# Designing a minibinder against a gp53-like tail fiber protein

The target is a putative tail fiber protein from Bacteroidales with a gp53-like C-terminal domain. The sequence used here may represent a single domain.

Target sequence: MIYFSRKLVAIIVVIFAQSSLGTKADLVNSVNLGQNGYKKFEDGFLIQWGKGTNSSNGNMTVWFNIAFGDTNYSLVTTMETVSNEQAVYGAMPYAKYASYFSVRRRYATATDNGDTAKSFNWIAIGRWK

Starting minibinder, 63 residues: MIEIIKSEPQEFEGKDYLYVQVLYKNIEYNYLVKNGEVKYAGSDPELEEEAKEVAEKLKKLLS

The predicted pose of the binder on its target:
């Protein structure tokens, strides 16, 4: 009797905890783990990432695959280069919108600077609702 | 089969569009709509072909 009661209570506690944990763990709304991907949670948390590519120099637009709910998201970018590169490269966001951001791509050396068409990586974290 | 999640005005490059968010097969697709044209507003290269199919479905729904 005492063994059955304690085992039953333990099973119920585990089932209840797993149900609550599983409910929270299953709060993913949608996900795409591709190169330009995202993970969207039911509580409003959204993380997106990608590679920005455009053959034209300088300014470009990156459309989000999932629009953010406002412009308060955090956005970081970095450019790729080669090991013997003398220039510094920057992908500098200059306008943030819920559905896209605008970025200026520039290089600089000790004596020269200009627009670049180099690809860059980005991560955006915020809320979709 | 497609579901419009949200539509709202969107200015882009000096022009006024309707920004339309569509759900299809648990994937969100976004479009700029103007004068019967539907332009993909996303950055996932793996979705470009399906985005064209969904754009045609959206055109039919909006016509």
């Amino acid at each position: 009797m005492i063994y059955f009661s304690r085992k039953l209570v333990a099973i119920i506690v585990v089932i209840f905890a797993q149900s609550s944990l599983g409910t929270k763990a299953d709060l993913v709304n949608s996900v795409n783990l591709g190169q330009n991907g995202y993970k969207k949670f039911e509580d409003g948390f959204l993380i997106q990432w990608g590679k920005g590519t455009n053959s034209s120099n300088g300014n470009m637009t990156v459309w989000f695959n999932i629009a953010f709910g406002d412009t308060n998201y955090s956005l970081v970018t970095t450019m790729e280069t080669v090991s013997n590169e003398q220039a510094v490269y920057g992908a500098m966001p200059y306008a943030k919108y819920a559905s896209y951001f605008s970025v200026r791509r520039r290089y600089a050396t000790a004596t020269d600077n200009g627009d670049t068409a180099k690809s860059f990586n980005w991560i955006a974290i915020g809320r979709w609702k | 089969m497609i579901e419009i999640i949200k539509s709202e005005p969107q200015e882009f490059e000096g022009k006024d569009y309707l920004y339309v968010q569509v759900l299809y097969k648990n994937i969100e697709y976004n479009y700029l709509v103007k004068n019967g044209e539907v332009k993909y507003a996303g950055s996932d290269p793996e979705l470009e072909e399906e985005a064209k199919e969904v754009a045609e479905k959206l055109k039919k729904l909006l016509s």

The site on the target combines strands bearing Tyr38, Lys40, Thr61, Trp63 and Tyr100 with loops bearing Asn36, Ser99 and the stretch from Phe64 to Phe68. In the starting complex, binder Phe12, Tyr19, Leu32 and Ala41 touch target Trp63, while binder Gln10, Glu28, Asn30, Ser43 and Asp44 make polar contacts across the site.

All structures and outcomes are computed rather than measured, reflecting how a structure prediction model judges each interface. Each round alters the current lead, the best design so far.

## Round 1: N30D + E46R

N30D + E46R underperforms the starting design in silico. Binder Asn30, on strand 3, originally hydrogen-bonds to the backbone of target Asn65, while Glu46 in the binder's helix only grazes target Gly34 and Gln35. The variant cannot be placed reliably, so its contacts are unknown. Aspartate lacks asparagine's hydrogen-bond donor, a plausible handicap, although the charge reversal at position 46 may also matter.

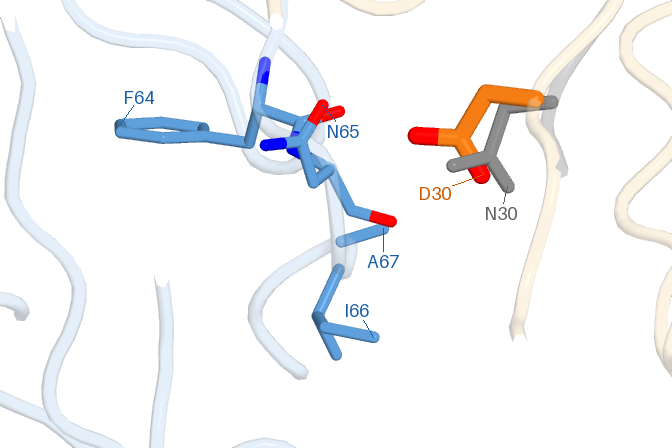
N30D is overlaid on the earlier pose near target Phe64 to Ala67, with the old side chain gray, the new one orange and target residues blue. Throughout, dashed lines are the polar contacts of just the one model drawn; the text follows the consensus of the predictions, so the two can differ.

## Round 2: Q10N + E11L

Q10N + E11L is disfavored by the calculation. On binder strand 1, Gln10 hydrogen-bonds to target Ser99, and Glu11 brushes target Tyr100. Asparagine keeps the amide but is one methylene shorter, so it may fail to reach its partner. No dependable complex emerges to test that inference.

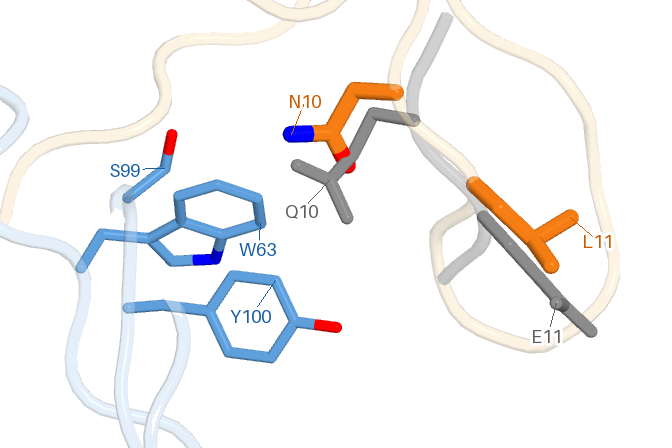
Q10N + E11L is shown with target Trp63, Ser99 and Tyr100.

## Round 3: E11A + L32V

With E11A + L32V, the binder underperforms in silico, and its position on the target becomes uncertain. In the current lead, Leu32 extends from strand 3 to target Trp63. The shorter, beta-branched valine might cover that ring less well, though its effect cannot be separated from trimming the peripheral binder Glu11.

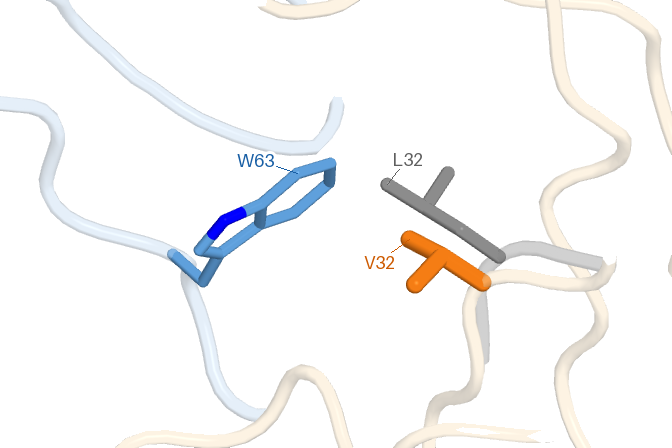
L32V is shown beside target Trp63.

## Round 4: Q21K + E28P

Q21K + E28P is disfavored, so the starting design remains the current lead. Its Glu28 forms a salt bridge with target Lys40 and rests against target Ile66, while its Gln21, on strand 2, lightly touches target Ala67. Proline removes the charge and may distort binder strand 3, but the modelled complex is too uncertain to identify a cause.

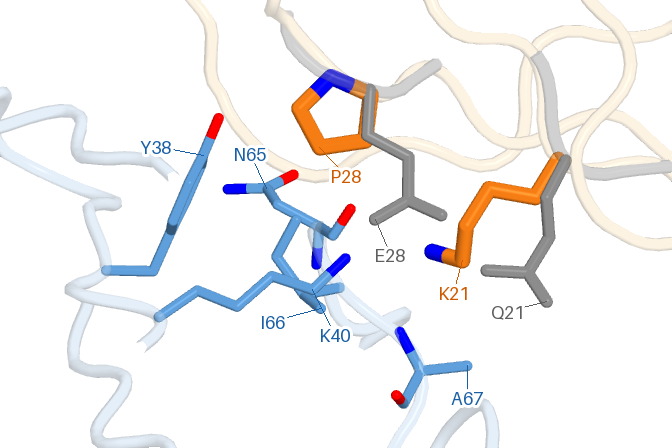
Q21K + E28P is overlaid on the earlier pose near target Tyr38, Lys40, Ile66 and Ala67.

## Round 5: E28Y + S43T

E28Y + S43T outperforms the starting design by a wide margin in silico and becomes the current lead. Binder Tyr28 replaces the salt bridge to target Lys40 with a hydrogen bond and packs against target Tyr38 as well as Ile66. An aromatic ring with a polar tip seems well matched to this mixed surface.

In the binder's loop, Thr43 keeps serine's hydrogen bond to the backbone of target Trp63 but loses those to target Asn36 and Asn65. Binder Gln21 gains a bond to the backbone of target Asn65. The added aromatic packing is an attractive explanation, although neither change is tested alone.

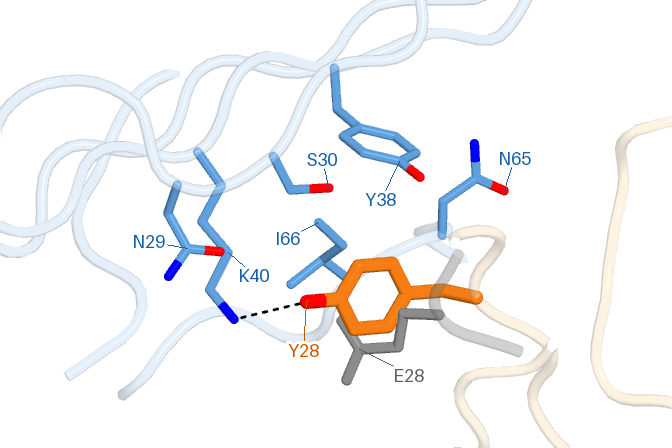
E28Y is shown among target residues including Tyr38, Lys40 and Ile66.

## Round 6: G42T + D44Y

G42T + D44Y underperforms the current lead in silico. Binder position 42 only skims target Trp63 before and after. Where binder Asp44 rests against target Asn36, Tyr44 packs against target Asn36 and Lys51 and hydrogen-bonds to Asn36, Trp122 and the Lys51 backbone. Binder Lys6 and Thr43 also gain bonds to the target backbone. These additional contacts do not explain the decline.

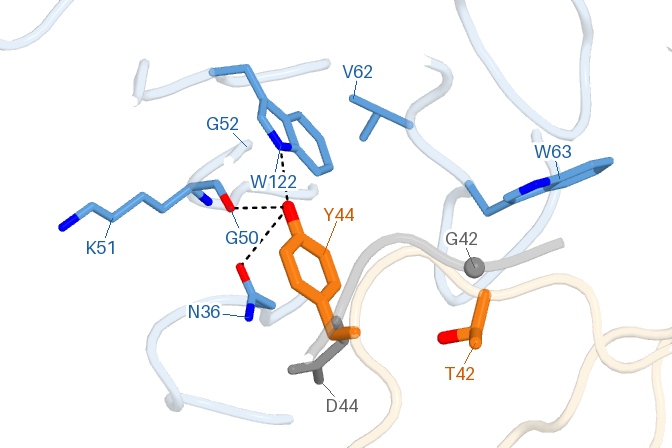
G42T + D44Y is shown with target residues including Asn36, Lys51, Trp63 and Trp122.

## Round 7: D44Q + L61A

D44Q + L61A is favored by the calculation, and both changes carry forward. Binder Gln44 retains the contact with target Asn36, adds packing against Asn65 and hydrogen-bonds to the Trp63 backbone. A longer, neutral side chain able to donate hydrogen bonds may suit this spot better than aspartate.

Nearby, binder Thr43 gains a hydrogen bond to the backbone of target Thr61, and binder Glu46 gains one to target Asn36. Binder position 61, in the helix, has no consistent target contact as either residue, but an indirect contribution remains possible.

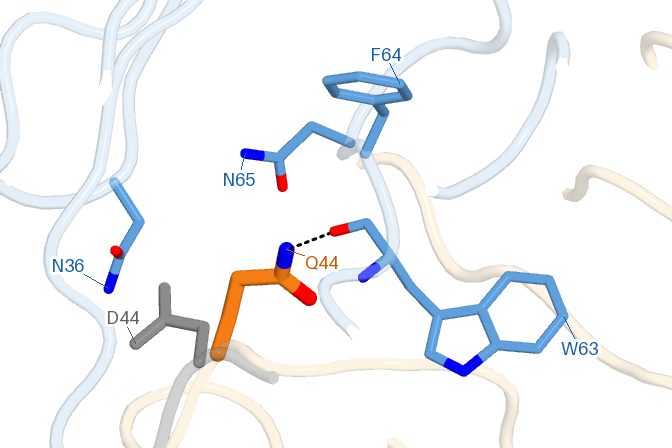
D44Q is shown with target Asn36, Trp63, Phe64 and Asn65.

## Round 8: L23Y + N30Y

L23Y + N30Y is strongly disfavored and yields no reliable binding geometry. In the current lead, Leu23 lies against target Asn29, and Asn30 hydrogen-bonds to the backbone of target Phe64 and Asn65. Tyrosine is probably too bulky to reproduce the small amide's bonds, and the larger ring at binder position 23 could add crowding.

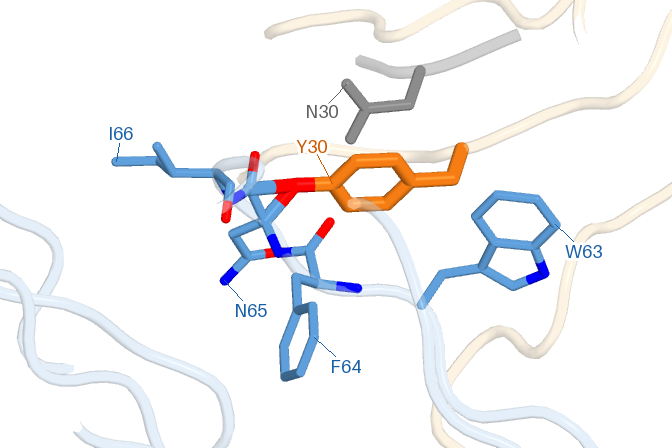
N30Y is shown beside target Trp63 to Ile66.

## Round 9: E11I + Y19L

The E11I + Y19L variant underperforms markedly in silico, leaving its placement unresolved. Binder Glu11 is marginal to the interface, whereas Tyr19, on strand 2, spans target Trp63, Ala67 and Ser99. Leucine is hydrophobic but lacks a broad, flat ring, and may be unable to cover the same patch.

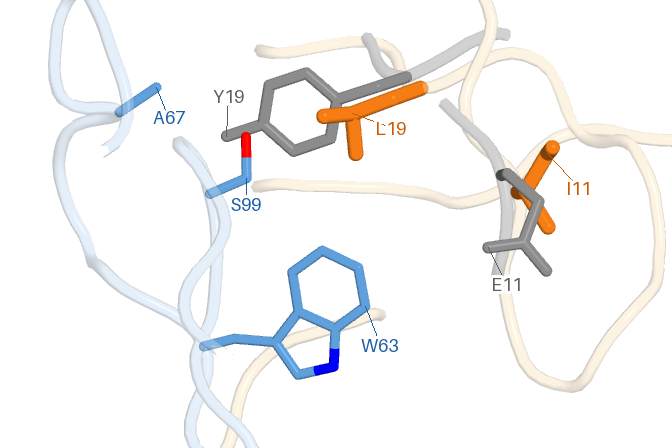
E11I + Y19L is shown with target Trp63, Ala67 and Ser99.

## Round 10: Q21S + T43S

Q21S + T43S outperforms the current lead in silico and takes its place. Binder Ser21 gives up glutamine's hydrogen bond to the backbone of target Asn65 and makes no lasting contact. Binder position 43 returns to serine, losing the bond to target Thr61 but keeping the Val62 contact and Trp63 backbone bond, and now also packing against Trp63. Smaller side chains may let the surfaces settle together, though the contacts do not clearly account for the gain.

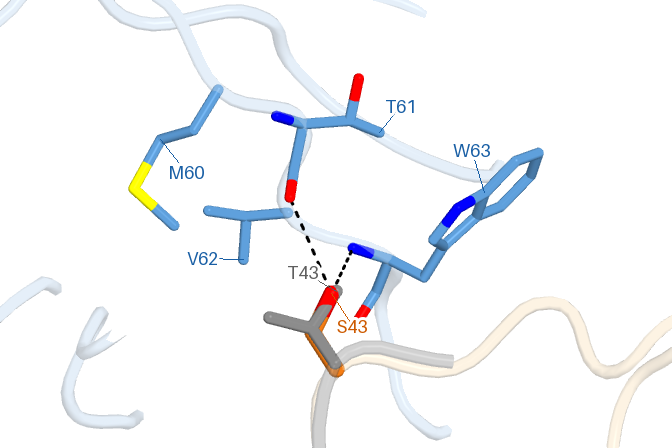
T43S is shown beside target Met60 to Trp63.

## Round 11: F12L + Q44E

F12L + Q44E is heavily disfavored by the calculation, with no trustworthy arrangement of the complex. Binder Phe12 had packed against target Thr61, Trp63 and Tyr100, and leucine offers less surface there. Glutamate at binder position 44 keeps glutamine's shape but brings a negative charge and no side-chain donor toward the target backbone. Either change could be responsible.

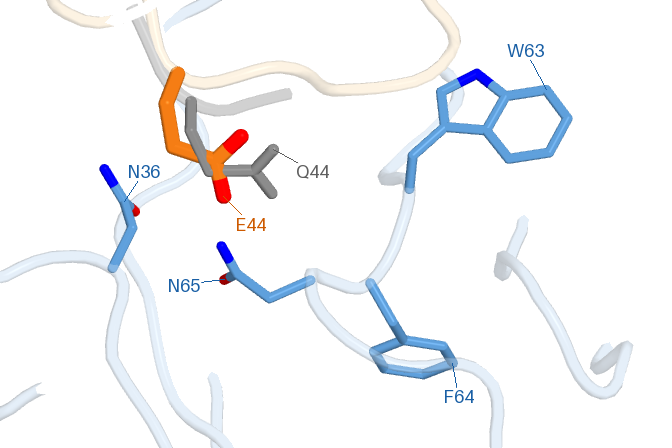
Q44E is overlaid on the earlier pose near target Asn36, Trp63, Phe64 and Asn65.

## Round 12: F12Y + A41V

F12Y + A41V greatly underperforms the current lead in silico. Binder Tyr12 preserves phenylalanine's packing and adds a hydrogen bond to target Thr61, and binder Val41 still touches target Trp63. The binder's loop contacts shift, however: Ser43 trades packing against target Val62 and Trp63 for contacts with Asn36, and Gln44 trades packing against target Asn36 for a bond to Asn32. Extra bulk at either changed position may displace the loop.

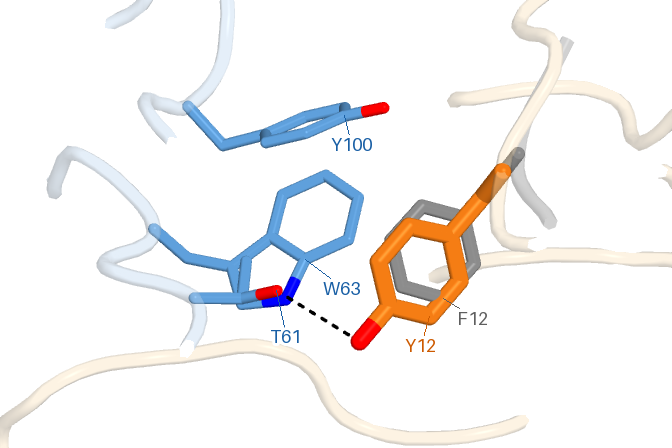
F12Y is shown with target Thr61, Trp63 and Tyr100.

## Round 13: E11I + Y28N

For E11I + Y28N, the calculation favors the current lead. Binder Ile11, like glutamate, scarcely meets target Tyr100. Binder Asn28 keeps the contact with target Ile66 and hydrogen-bonds to target Asn29 and the Asn65 backbone, but loses tyrosine's contacts with target Tyr38 and Lys40. The new polar bonds apparently do not compensate, consistent with round 5.

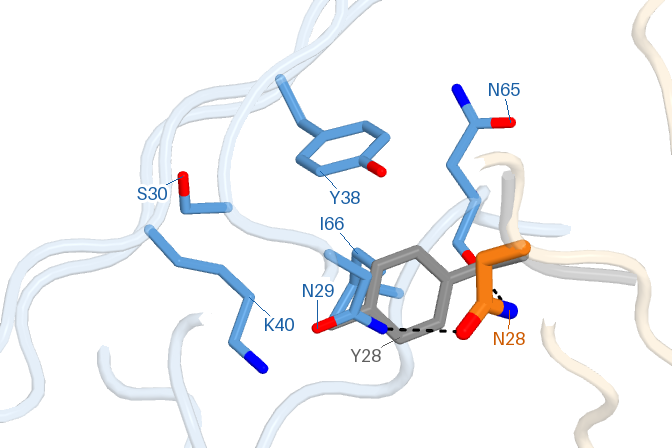
Y28N is shown with target residues including Asn29, Tyr38, Lys40, Asn65 and Ile66.

## Round 14: N30I + E46K

N30I + E46K underperforms sharply in silico, and its contacts cannot be assigned with confidence. Isoleucine's side chain cannot replace the bonds from binder Asn30 to the backbone of target Phe64 and Asn65. Lysine may likewise disturb the bond between binder Glu46 and target Asn36. As in round 1, the two effects are entangled.

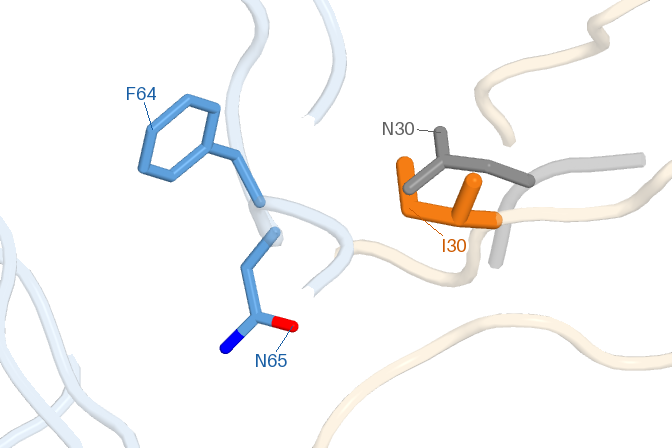
N30I is shown beside target Phe64 and Asn65.

## Round 15: Y19E + Q44S

Y19E + Q44S is strongly disfavored by the calculation. Binder Glu19 hydrogen-bonds to target Ser99 but loses tyrosine's packing. Binder Ser44 bonds to target Asn65 and the Asn36 backbone instead of the Trp63 backbone.

The effects spread: binder Asn30 loses its bonds to the target backbone and Ser43 leaves target Val62, while binder Gln10, Asn26 and Ile27 gain contacts with target Trp63, Ser30 and Asn32, respectively. This suggests that the binder slips into a less favorable position.

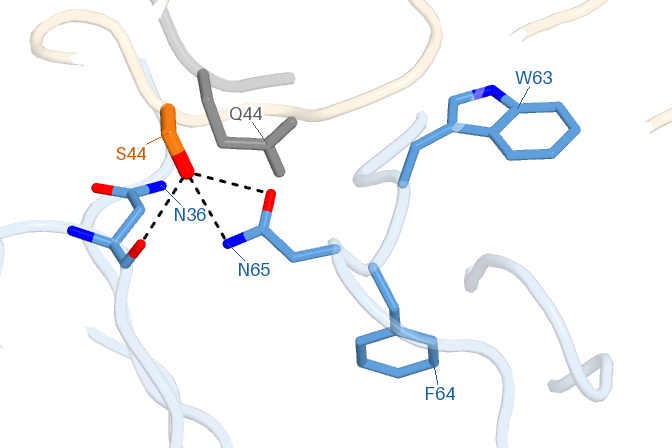
Q44S is shown with target Asn36, Trp63, Phe64 and Asn65.

## Round 16: S43T + E46S

With S43T + E46S, the design underperforms by a large margin in silico. Binder Thr43 keeps the backbone bond to target Trp63 but loses serine's packing, and binder Ser46 loses glutamate's bond to target Asn36. Binder Gln44 exchanges its bond to target Trp63 and its packing against Asn65 for a hydrogen bond to Asn65. Because earlier leads tolerate Thr43, the decline may reflect the loss of Glu46 or the combination.

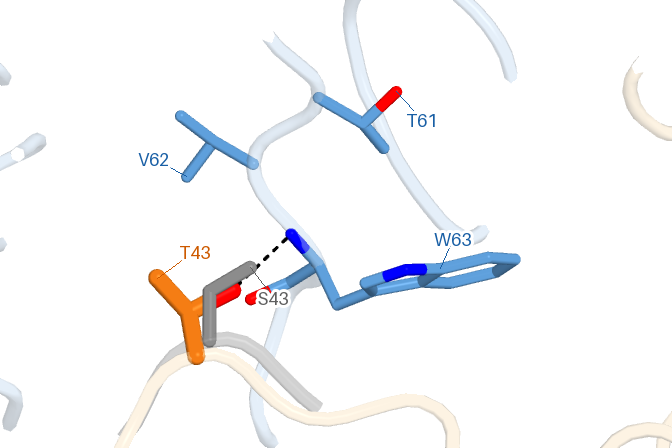
S43T is shown beside target Thr61, Val62 and Trp63.

## The resulting design

The best design is that of round 10. It carries Q21S + E28Y + D44Q + L61A, far outperforms the starting design in silico and has a confidently predicted interface.

Final sequence: MIEIIKSEPQEFEGKDYLYVSVLYKNIYYNYLVKNGEVKYAGSQPELEEEAKEVAEKLKKALS

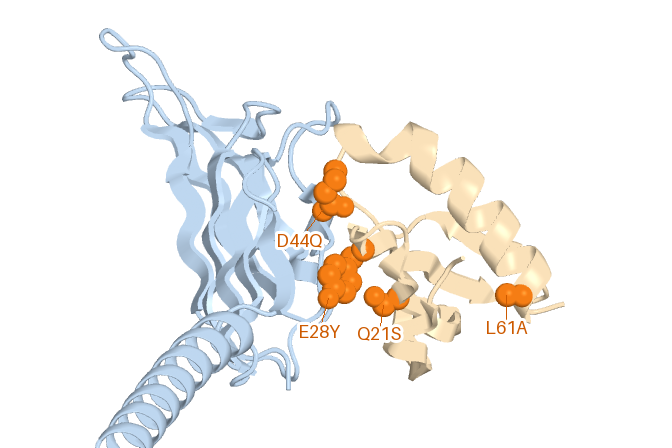
The whole final complex shows the target in pale blue, the binder in pale orange and the side chains that differ from the start as orange spheres.

## What this target wants from a binder

The predictions favor a close hydrophobic fit around target Trp63, supplied by binder Phe12, Tyr19, Leu32 and a small Ala41. They also favor tyrosine at binder position 28, where it meets target Tyr38 and Ile66 and hydrogen-bonds to Lys40.

The preferred polar contacts use neutral amides, binder Asn30 and Gln44, and a compact Ser43 to engage the target backbone from Trp63 to Asn65. Binder Gln10 and Glu46 add bonds to target Ser99 and Asn36, respectively.

Disfavored designs remove the rings at binder positions 12, 19 or 28, enlarge 12 and 41 together, shorten 10 or 32, replace Asn30 or Glu46, or put glutamate, serine or tyrosine at 44. Since all changes come in pairs, these preferences are inferences. Overall, the predictions favor preserving this fit over simply adding contacts.